The binder covers a compact patch on a LuxR family transcriptional regulator from Pedobacter: part of one helix, a short loop and a face of the next helix. This surface mixes positive and negative charges with small side chains.

Target sequence: MHCIFFMVTLKMYENRSSILTEKQYRVLQLVSEGLTNAEIGEKISISKRTVEGIRAELMVITKTKNTAALISHCFRCGILV

Starting antibody Fv: VH: EVQLQESGAELMKPGASVKISCKATGYTLTDDTMEWIKQRPGHSLEWIGEINIGSGYIYYNEKVKGKVTFTADASSNTAYMQLSSLTSEDSAVYYCARWDMYGSYWGQGTTLTVSS VL: DIELTQSPATLSVTPGDSVSLSCRASQSVSINLHWYQQKSHESPRLLIKYTSQSMSGIPSRFSGSGSGTDFTLSINSVETEDFGVYFCQQDKEFPLTFGGGTKLDIK

Structure prediction before any mutation:
């Protein structure tokens, strides 16, 4: 995923979830705020297990190896602000 | 170190109710979810649902709606599953289980036999 | 509900053989597919999570692959301790569902 192209595309949309589902984006935000899977699940009324699965999917989408790399990539590419 | 200890085997008559316990050691139930799974003899595994004691979050598989009730006691670190209006279709091994980033942890199973 | 179909139902092999076990989902589960081993009179044991992530302590002869609807558990050079039943499970959508299982037997 090319950060420069991706950042420009995001600025053209009102919703930063245009390439991520709303649930994926929400989980990503809460991960970046330091919440655990259990805390995220409680906050958005889904299972902790579903939260873990969404994080695994996000790492596949962004081709990142761990949470630190995922969050860094997303800030660099403008998915997170 | 995580261990889940279930209650012993149960022999019940149709129409009765039973409560299966799952005592956790090595972690605190209020910090995470507990899952329940059914396995009939010679069949695959069937997910019943899950409970998070701390948040009060509960999800039941629609197929067991009205049959199953999850509860827990934080002071004893024990989760419970109650089955009501028992039929022969409820005869199975019932597992409690936990899933986390390090693995999946299962109780030893509780065999329930419902016979007339 | 997402149905998981495992094939074959039974696979008879000699120790040392390499085998592949199939799990097919009725709709895409992305990478959210896990593999368990269950030996006689034991609880299931998680082998592989999220398609290909081996759990700690699982022998390297076990590996997983696939995505979407088609998934494979591979066992290189089967050992006598590997005989038992293997289940796939999805957690992409609730309710969580399991496949019917593949029994790995001694030939």
């Amino acid at each position: 995923m090319h950060c420069i192209f991706f950042m420009v595309t995001l600025k053209m949309y009102e919703n930063r979830s245009s390439i991520l589902t709303e649930k994926q984006y929400r989980v990503l935000q809460l991960v970046s705020e330091g919440l655990t899977n259990a805390e995220i699940g409680e906050k958005i009324s889904i299972s902790k297990r579903t939260v873990e699965g969404i994080r695994a999917e996000l790492m596949v989408i962004t081709k990142t190896k761990n949470t630190a790399a995922l969050i860094s990539h997303c800030f660099r590419c403008g998915i997170l602000v | 170190e995580v261990q889940l200890q279930e209650s012993g085997a149960e022999l019940m008559k149709p129409g009765a109710s039973v409560k299966i316990s799952c005592k956790a050691t090595g972690y605190t139930l209020t910090d995470d979810t507990m899952e329940w799974i059914k396995q009939r003899p010679g069949h695959s595994l069937e997910w019943i649902g899950e409970i998070n004691i701390g948040s009060g979050y509960i999800y039941y598989n629609e197929k067991v709606k009205g049959k199953v009730t999850f509860t827990a006691d934080a002071s004893s670190n024990t989760a419970y599953m109650q089955l009501s209006s028992l039929t022969s279709e409820d005869s199975a091994v019932y597992y409690c289980a936990r899933w986390d980033m390090y693995g999946s942890y299962w109780g030893q199973g509780t065999t329930l036999t419902v016979s007339s | 509900d997402i149905e998981l179909t495992q094939s074959p139902a039974t696979l008879s092999v000699t120790p040392g053989d390499s085998v592949s076990l199939s799990c097919r989902a009725s709709q895409s589960v992305s990478i959210n597919l896990h593999w368990y081993q269950q030996k006689s009179h034991e609880s299931p044991r998680l082998l592989i999570k999220y398609t290909s992530q081996s759990m700690s302590g699982i022998p390297s002869r076990f590996s997983g692959s696939g995505s979407g609807t088609d998934f494979t558990l591979s066992i290189n050079s089967v050992e006598t301790e590997d005989f038992g039943v293997y289940f796939c499970q999805q957690d992409k959508e609730f309710p969580l569902t399991f496949g019917g299982g593949t029994k790995l037997d001694i030939k």

Binder residues are marked HC (heavy chain) or LC (light chain), and unmarked residues are the target's. Numbering runs sequentially along each chain. Every structure and outcome here is computed, with nothing measured in the lab. Each variant is built on and compared with the current lead, initially the starting design.

## Variant 1: LC F94L

LC F94 in CDR-L3 rests against S47 in the target's loop. Can leucine do the same job?

Prediction: A large loss. The variant has no reliable pose, but the flat aromatic ring may offer a fit that branched leucine lacks.

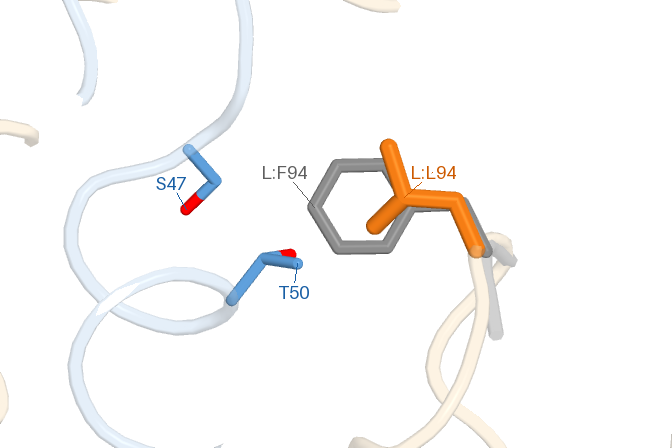
LC F94L overlaid on the earlier pose near S47 and T50, with the old side chain gray, the new one orange and target residues blue. The close-ups each come from a single predicted structure, whose polar contacts are dashed; the text follows the consensus of the predictions, so the two can differ.

## Variant 2: LC N32I

LC N32 in CDR-L1 only grazes G53 and E57. What does a hydrophobic side chain do here?

Prediction: The substitution is damaging, and the pose becomes uncertain. Isoleucine may be an awkward neighbor for charged E57.

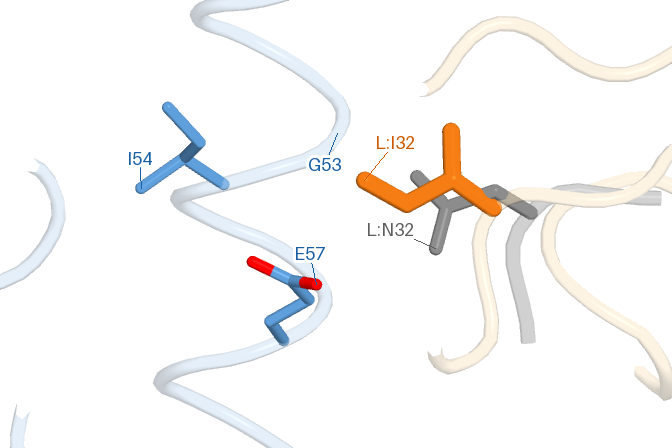
LC N32I beside G53, I54 and E57.

## Variant 3: HC D100I

HC D100 in CDR-H3 makes only glancing contact with K48 and E52. Is it free to become isoleucine?

Prediction: Binding is much weaker, with no dependable pose. Such light contacts do not explain the drop, though aspartate might support the loop's shape.

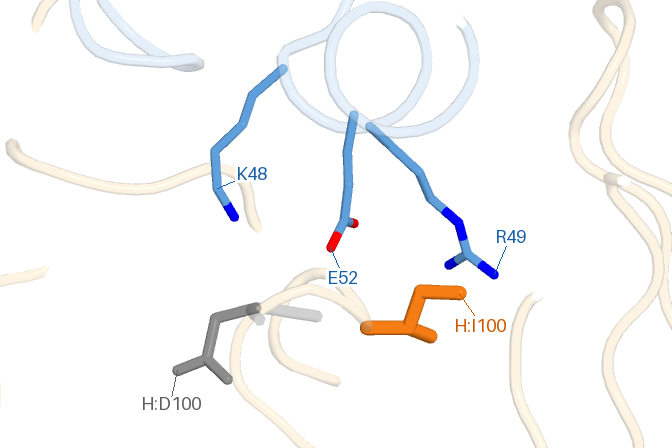
HC D100I overlaid on the earlier pose near K48, R49 and E52.

## Variant 4: LC Y50L and LC K92Y

LC Y50 in CDR-L2 lies against E52, G53 and A56, hydrogen bonding to E52 and the G53 backbone. LC K92 in CDR-L3 forms a salt bridge with E57. What happens when both change?

Prediction: A loss, with the pose unresolved. Leucine has no hydroxyl and tyrosine no positive charge, so either substitution could be responsible.

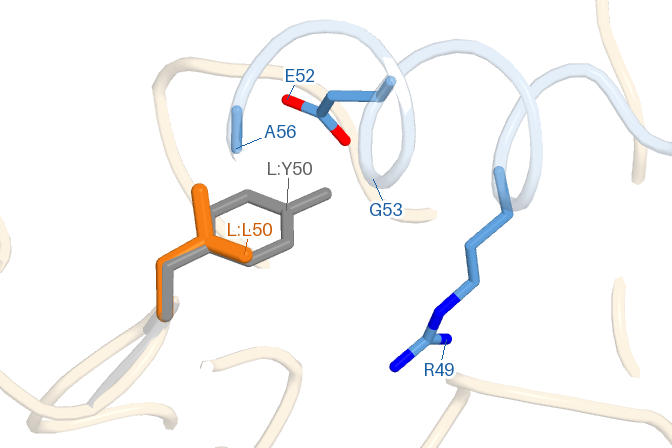
LC Y50L overlaid on the earlier pose near R49, E52, G53 and A56.

## Variant 5: HC Y57Q

HC Y57 in CDR-H2 leans on S47. How does flexible, polar glutamine compare?

Prediction: The variant binds more weakly and has no clear placement. A broad ring probably covers this loop better.

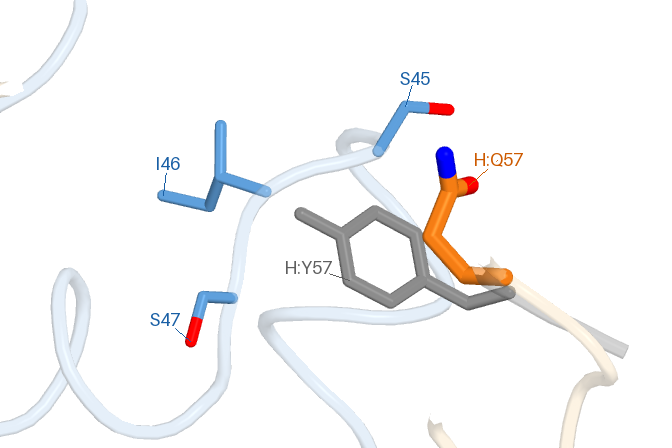
HC Y57Q overlaid on the earlier pose near S45, I46 and S47.

## Variant 6: HC Y57W and LC D91S

HC Y57 contacts S47, while LC D91 in CDR-L3 packs against R49 and forms a salt bridge with it. What comes of a bigger ring paired with a small, neutral serine?

Prediction: The pair is advantageous and becomes the current lead. HC W57 reaches E42 and S45, and LC S91 trades the salt bridge for a backbone hydrogen bond with T50. New hydrogen bonds link HC S55 to E42, LC Y36 to R49 and LC Y50 to the R49 backbone, while some packing on K48, E52 and A56 disappears. The interface seems to resettle, and neither substitution can be credited alone.

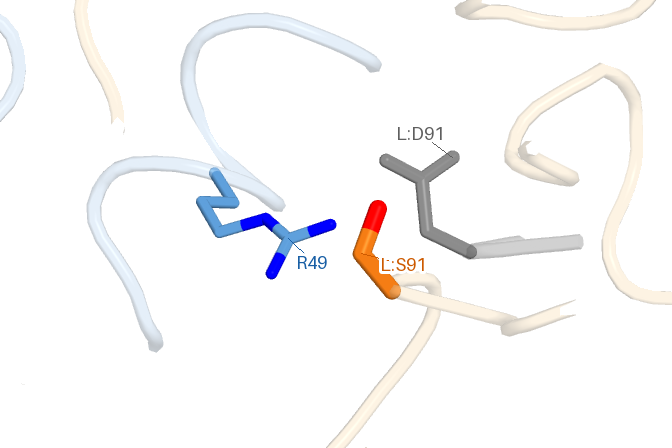
LC D91S beside R49.

## Variant 7: HC T33N

HC T33 in CDR-H1 just brushes K48. Does asparagine make a difference?

Prediction: It is tolerated, with no clear change, and is not kept. HC N33 packs against K48, but LC Y36 loses its hydrogen bond to R49, perhaps cancelling any benefit.

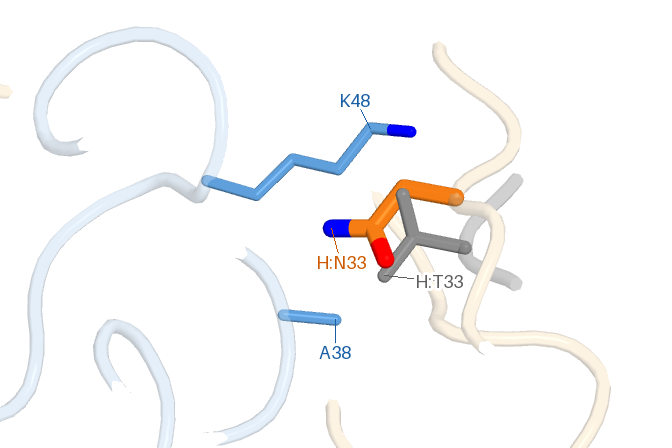
HC T33N beside A38 and K48.

## Variant 8: HC E35P and LC Y50R

HC E35 in CDR-H1 forms a salt bridge with R49. LC Y50 now hydrogen bonds to E52 and the R49 backbone, and lies against E52 and G53. How do proline and arginine fare?

Prediction: The pair is severely damaging, leaving no trustworthy pose. Proline removes an acid and may strain the backbone, while arginine replaces a well-seated ring. Their effects cannot be separated.

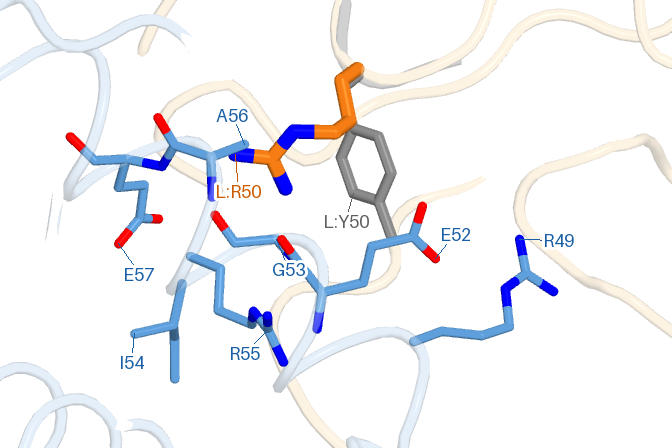
LC Y50R overlaid on the earlier pose near R49, E52, G53 and A56.

## Variant 9: HC E35L

Here only HC E35, the salt bridge partner of R49, changes. Can a nonpolar residue of similar size stand in?

Prediction: A large loss, without a settled pose. Leucine probably leaves the arginine's charge poorly compensated.

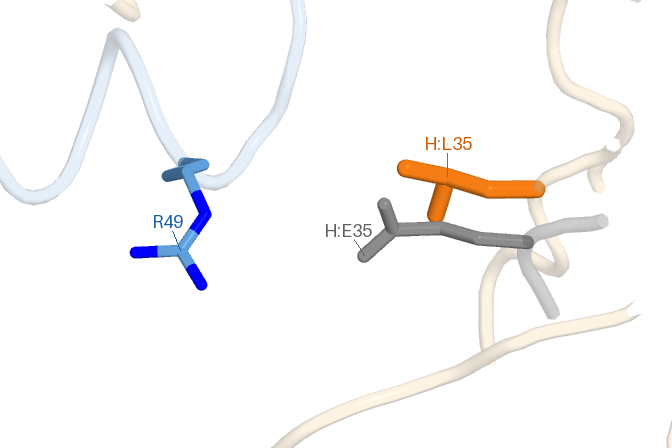
HC E35L beside R49.

## Variant 10: HC E35S

Would a small polar side chain serve in place of the HC E35 salt bridge to R49?

Prediction: Binding is far weaker, and the pose is again uncertain. Together with leucine, this suggests that the position needs glutamate's charge, its reach or both.

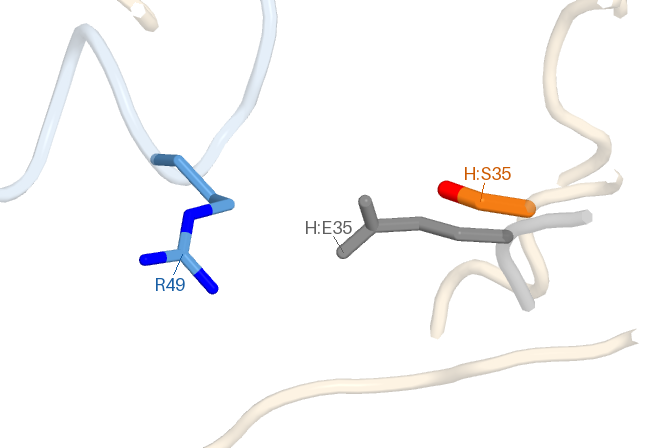
HC E35S beside R49.

## Variant 11: LC K49N

LC K49 is a framework residue that forms a salt bridge with E52. What does neutral asparagine do in its place?

Prediction: It is strongly damaging, and no convincing pose emerges. A long, positive side chain likely suits the neighborhood of acidic E52.

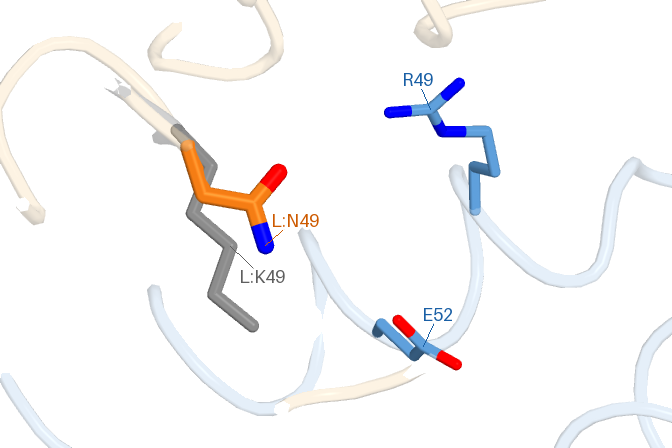
LC K49N beside R49 and E52.

## Variant 12: LC S30N

LC S30 in CDR-L1 hydrogen bonds to E57. How does a larger polar residue compare?

Prediction: A gain, making this the current lead. LC N30 packs against E57 in place of the hydrogen bond. HC D32 regains its packing on K48 and HC W99 on E52, although HC R98 comes close to the like-charged K48. Snugger packing may account for the gain.

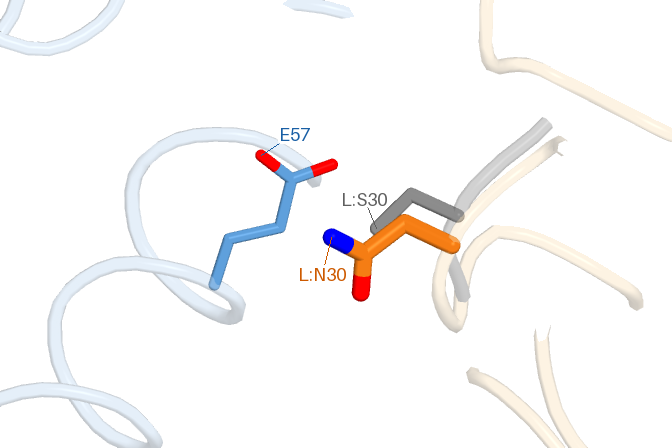
LC S30N beside E57.

## Variant 13: HC I58T

HC I58 in CDR-H2 has no lasting contact with the target. Does threonine here matter?

Prediction: The variant binds more tightly and takes over as the current lead. HC T58 also stays off the target, but HC N52 gains a hydrogen bond to E42. HC R98 moves away from K48, and HC D32 stops packing there. The benefit is presumably indirect, perhaps through how CDR-H2 sits.

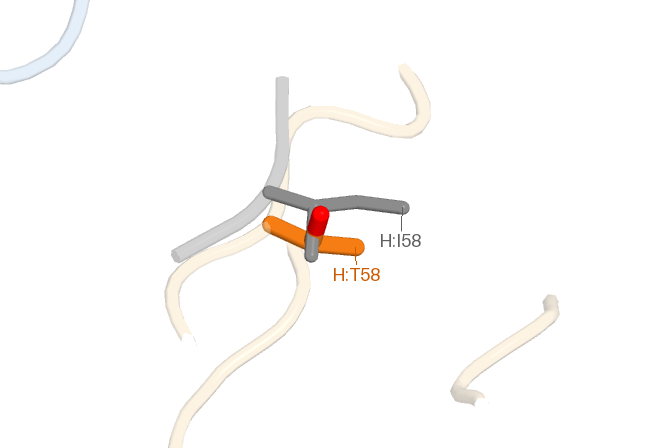
HC I58T, with no target residue near enough to draw.

## Variant 14: LC N30V

LC N30 sits against E57. Can valine fill that role?

Prediction: A loss. Valine still packs against E57, so the contacts do not explain it, though a polar amide may be more comfortable beside the acid.

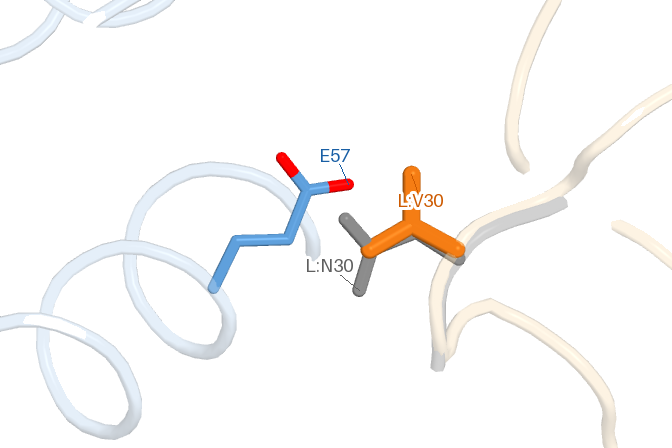
LC N30V beside E57.

## Variant 15: LC F94D

In the current lead, LC F94 covers I46 and S47. What happens with a small acid?

Prediction: It is tolerated, roughly matching the current lead without replacing it. LC D94 hydrogen bonds to T50 and to both the side chain and backbone of S47. HC W47, HC E50 and HC W57 gain contacts with S47, K48 and G41, respectively. However, the HC E35 salt bridge to R49 goes, as do hydrogen bonds from HC E50 to S47 and HC N52 to E42. These changes appear to balance.

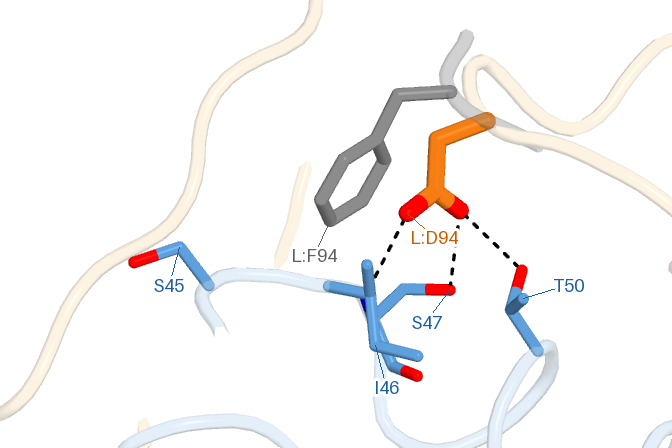
LC F94D beside S45, I46, S47 and T50.

## Variant 16: LC F94L

With LC F94 touching both I46 and S47, how does leucine fare in this newer background?

Prediction: Once more, a large loss. Leucine keeps both contacts, and some others appear, including an LC Y36 hydrogen bond to R49. But HC E35 now merely packs against R49, and the hydrogen bonds from HC N52 to E42 and LC Y50 to E52 vanish. Aspartate also loses that salt bridge, so the difference may be that leucine offers neither a ring nor hydrogen bonds of its own.

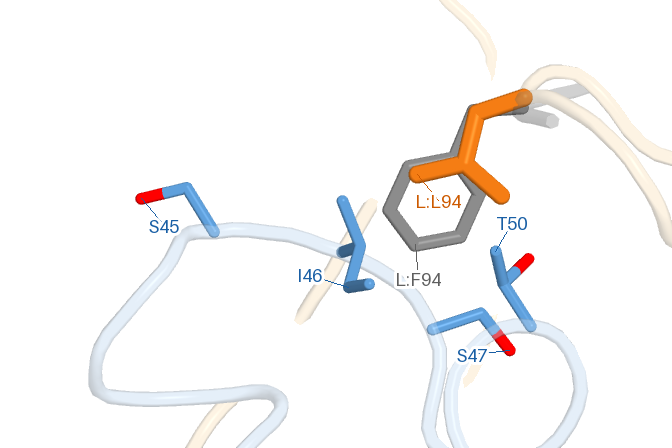
LC F94L beside S45, I46, S47 and T50.

## Variant 17: LC K92N

LC K92 forms a salt bridge with E57. Can asparagine take over?

Prediction: Binding is much weaker. LC N92 only skims K23 and T50, while HC E50 lets go of S47 and LC N30 of E57. Added hydrogen bonds to R49 and an LC K49 salt bridge to E52 do not compensate. Lysine probably anchors this end of the interface.

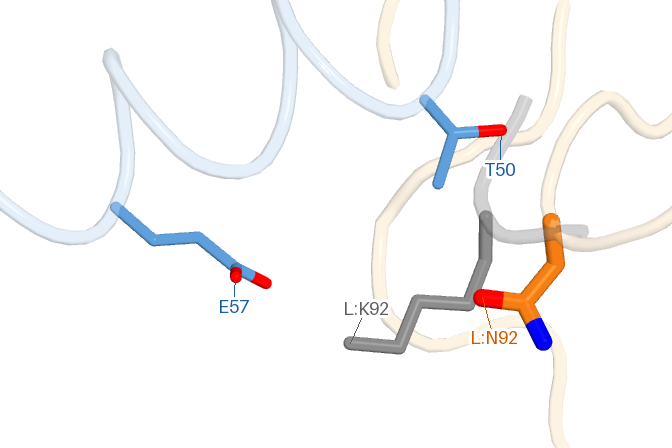
LC K92N beside T50 and E57.

## What the target wants

The best design overall is variant 13, carrying HC Y57W, HC I58T, LC S30N and LC D91S. It has a confidently modelled interface and is predicted to bind far more tightly than the start.

Final sequences: VH: EVQLQESGAELMKPGASVKISCKATGYTLTDDTMEWIKQRPGHSLEWIGEINIGSGWTYYNEKVKGKVTFTADASSNTAYMQLSSLTSEDSAVYYCARWDMYGSYWGQGTTLTVSS VL: DIELTQSPATLSVTPGDSVSLSCRASQSVNINLHWYQQKSHESPRLLIKYTSQSMSGIPSRFSGSGSGTDFTLSINSVETEDFGVYFCQQSKEFPLTFGGGTKLDIK

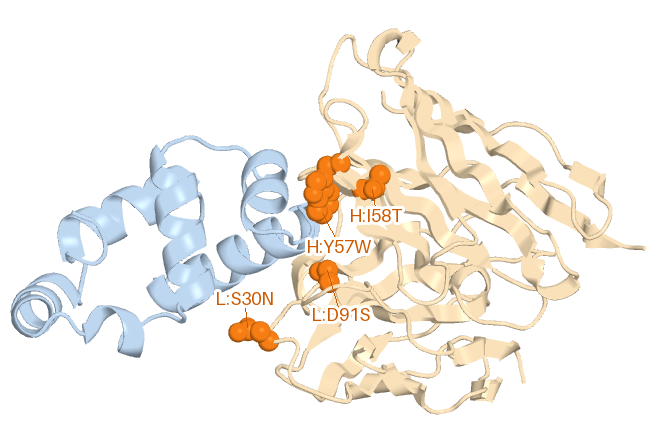
The final complex, with the target pale blue, the binder pale orange and the changed side chains as orange spheres.

The predictions favor an acid at HC 35 facing R49, an arginine also held by HC W99, LC Q89, LC S91 and LC L96. They favor lysine at LC 92 opposite E57, with polar asparagines nearby at LC 30 and LC 32. LC Y50 lies along the helix at E52, G53 and A56, though it is never changed alone.

Around the target's loop and E42, the predictions favor an aromatic at HC 57, hydrogen bonding partners at HC 50, HC 52 and HC 55, and phenylalanine or aspartate at LC 94. Just off the interface, threonine is preferred to isoleucine at HC 58.

They argue against leucine at LC 94, against aliphatic replacements at LC 30, LC 32 and HC 100, and against neutralizing HC E35, LC K92 or LC K49, even though the last shows no steady salt bridge in the final model.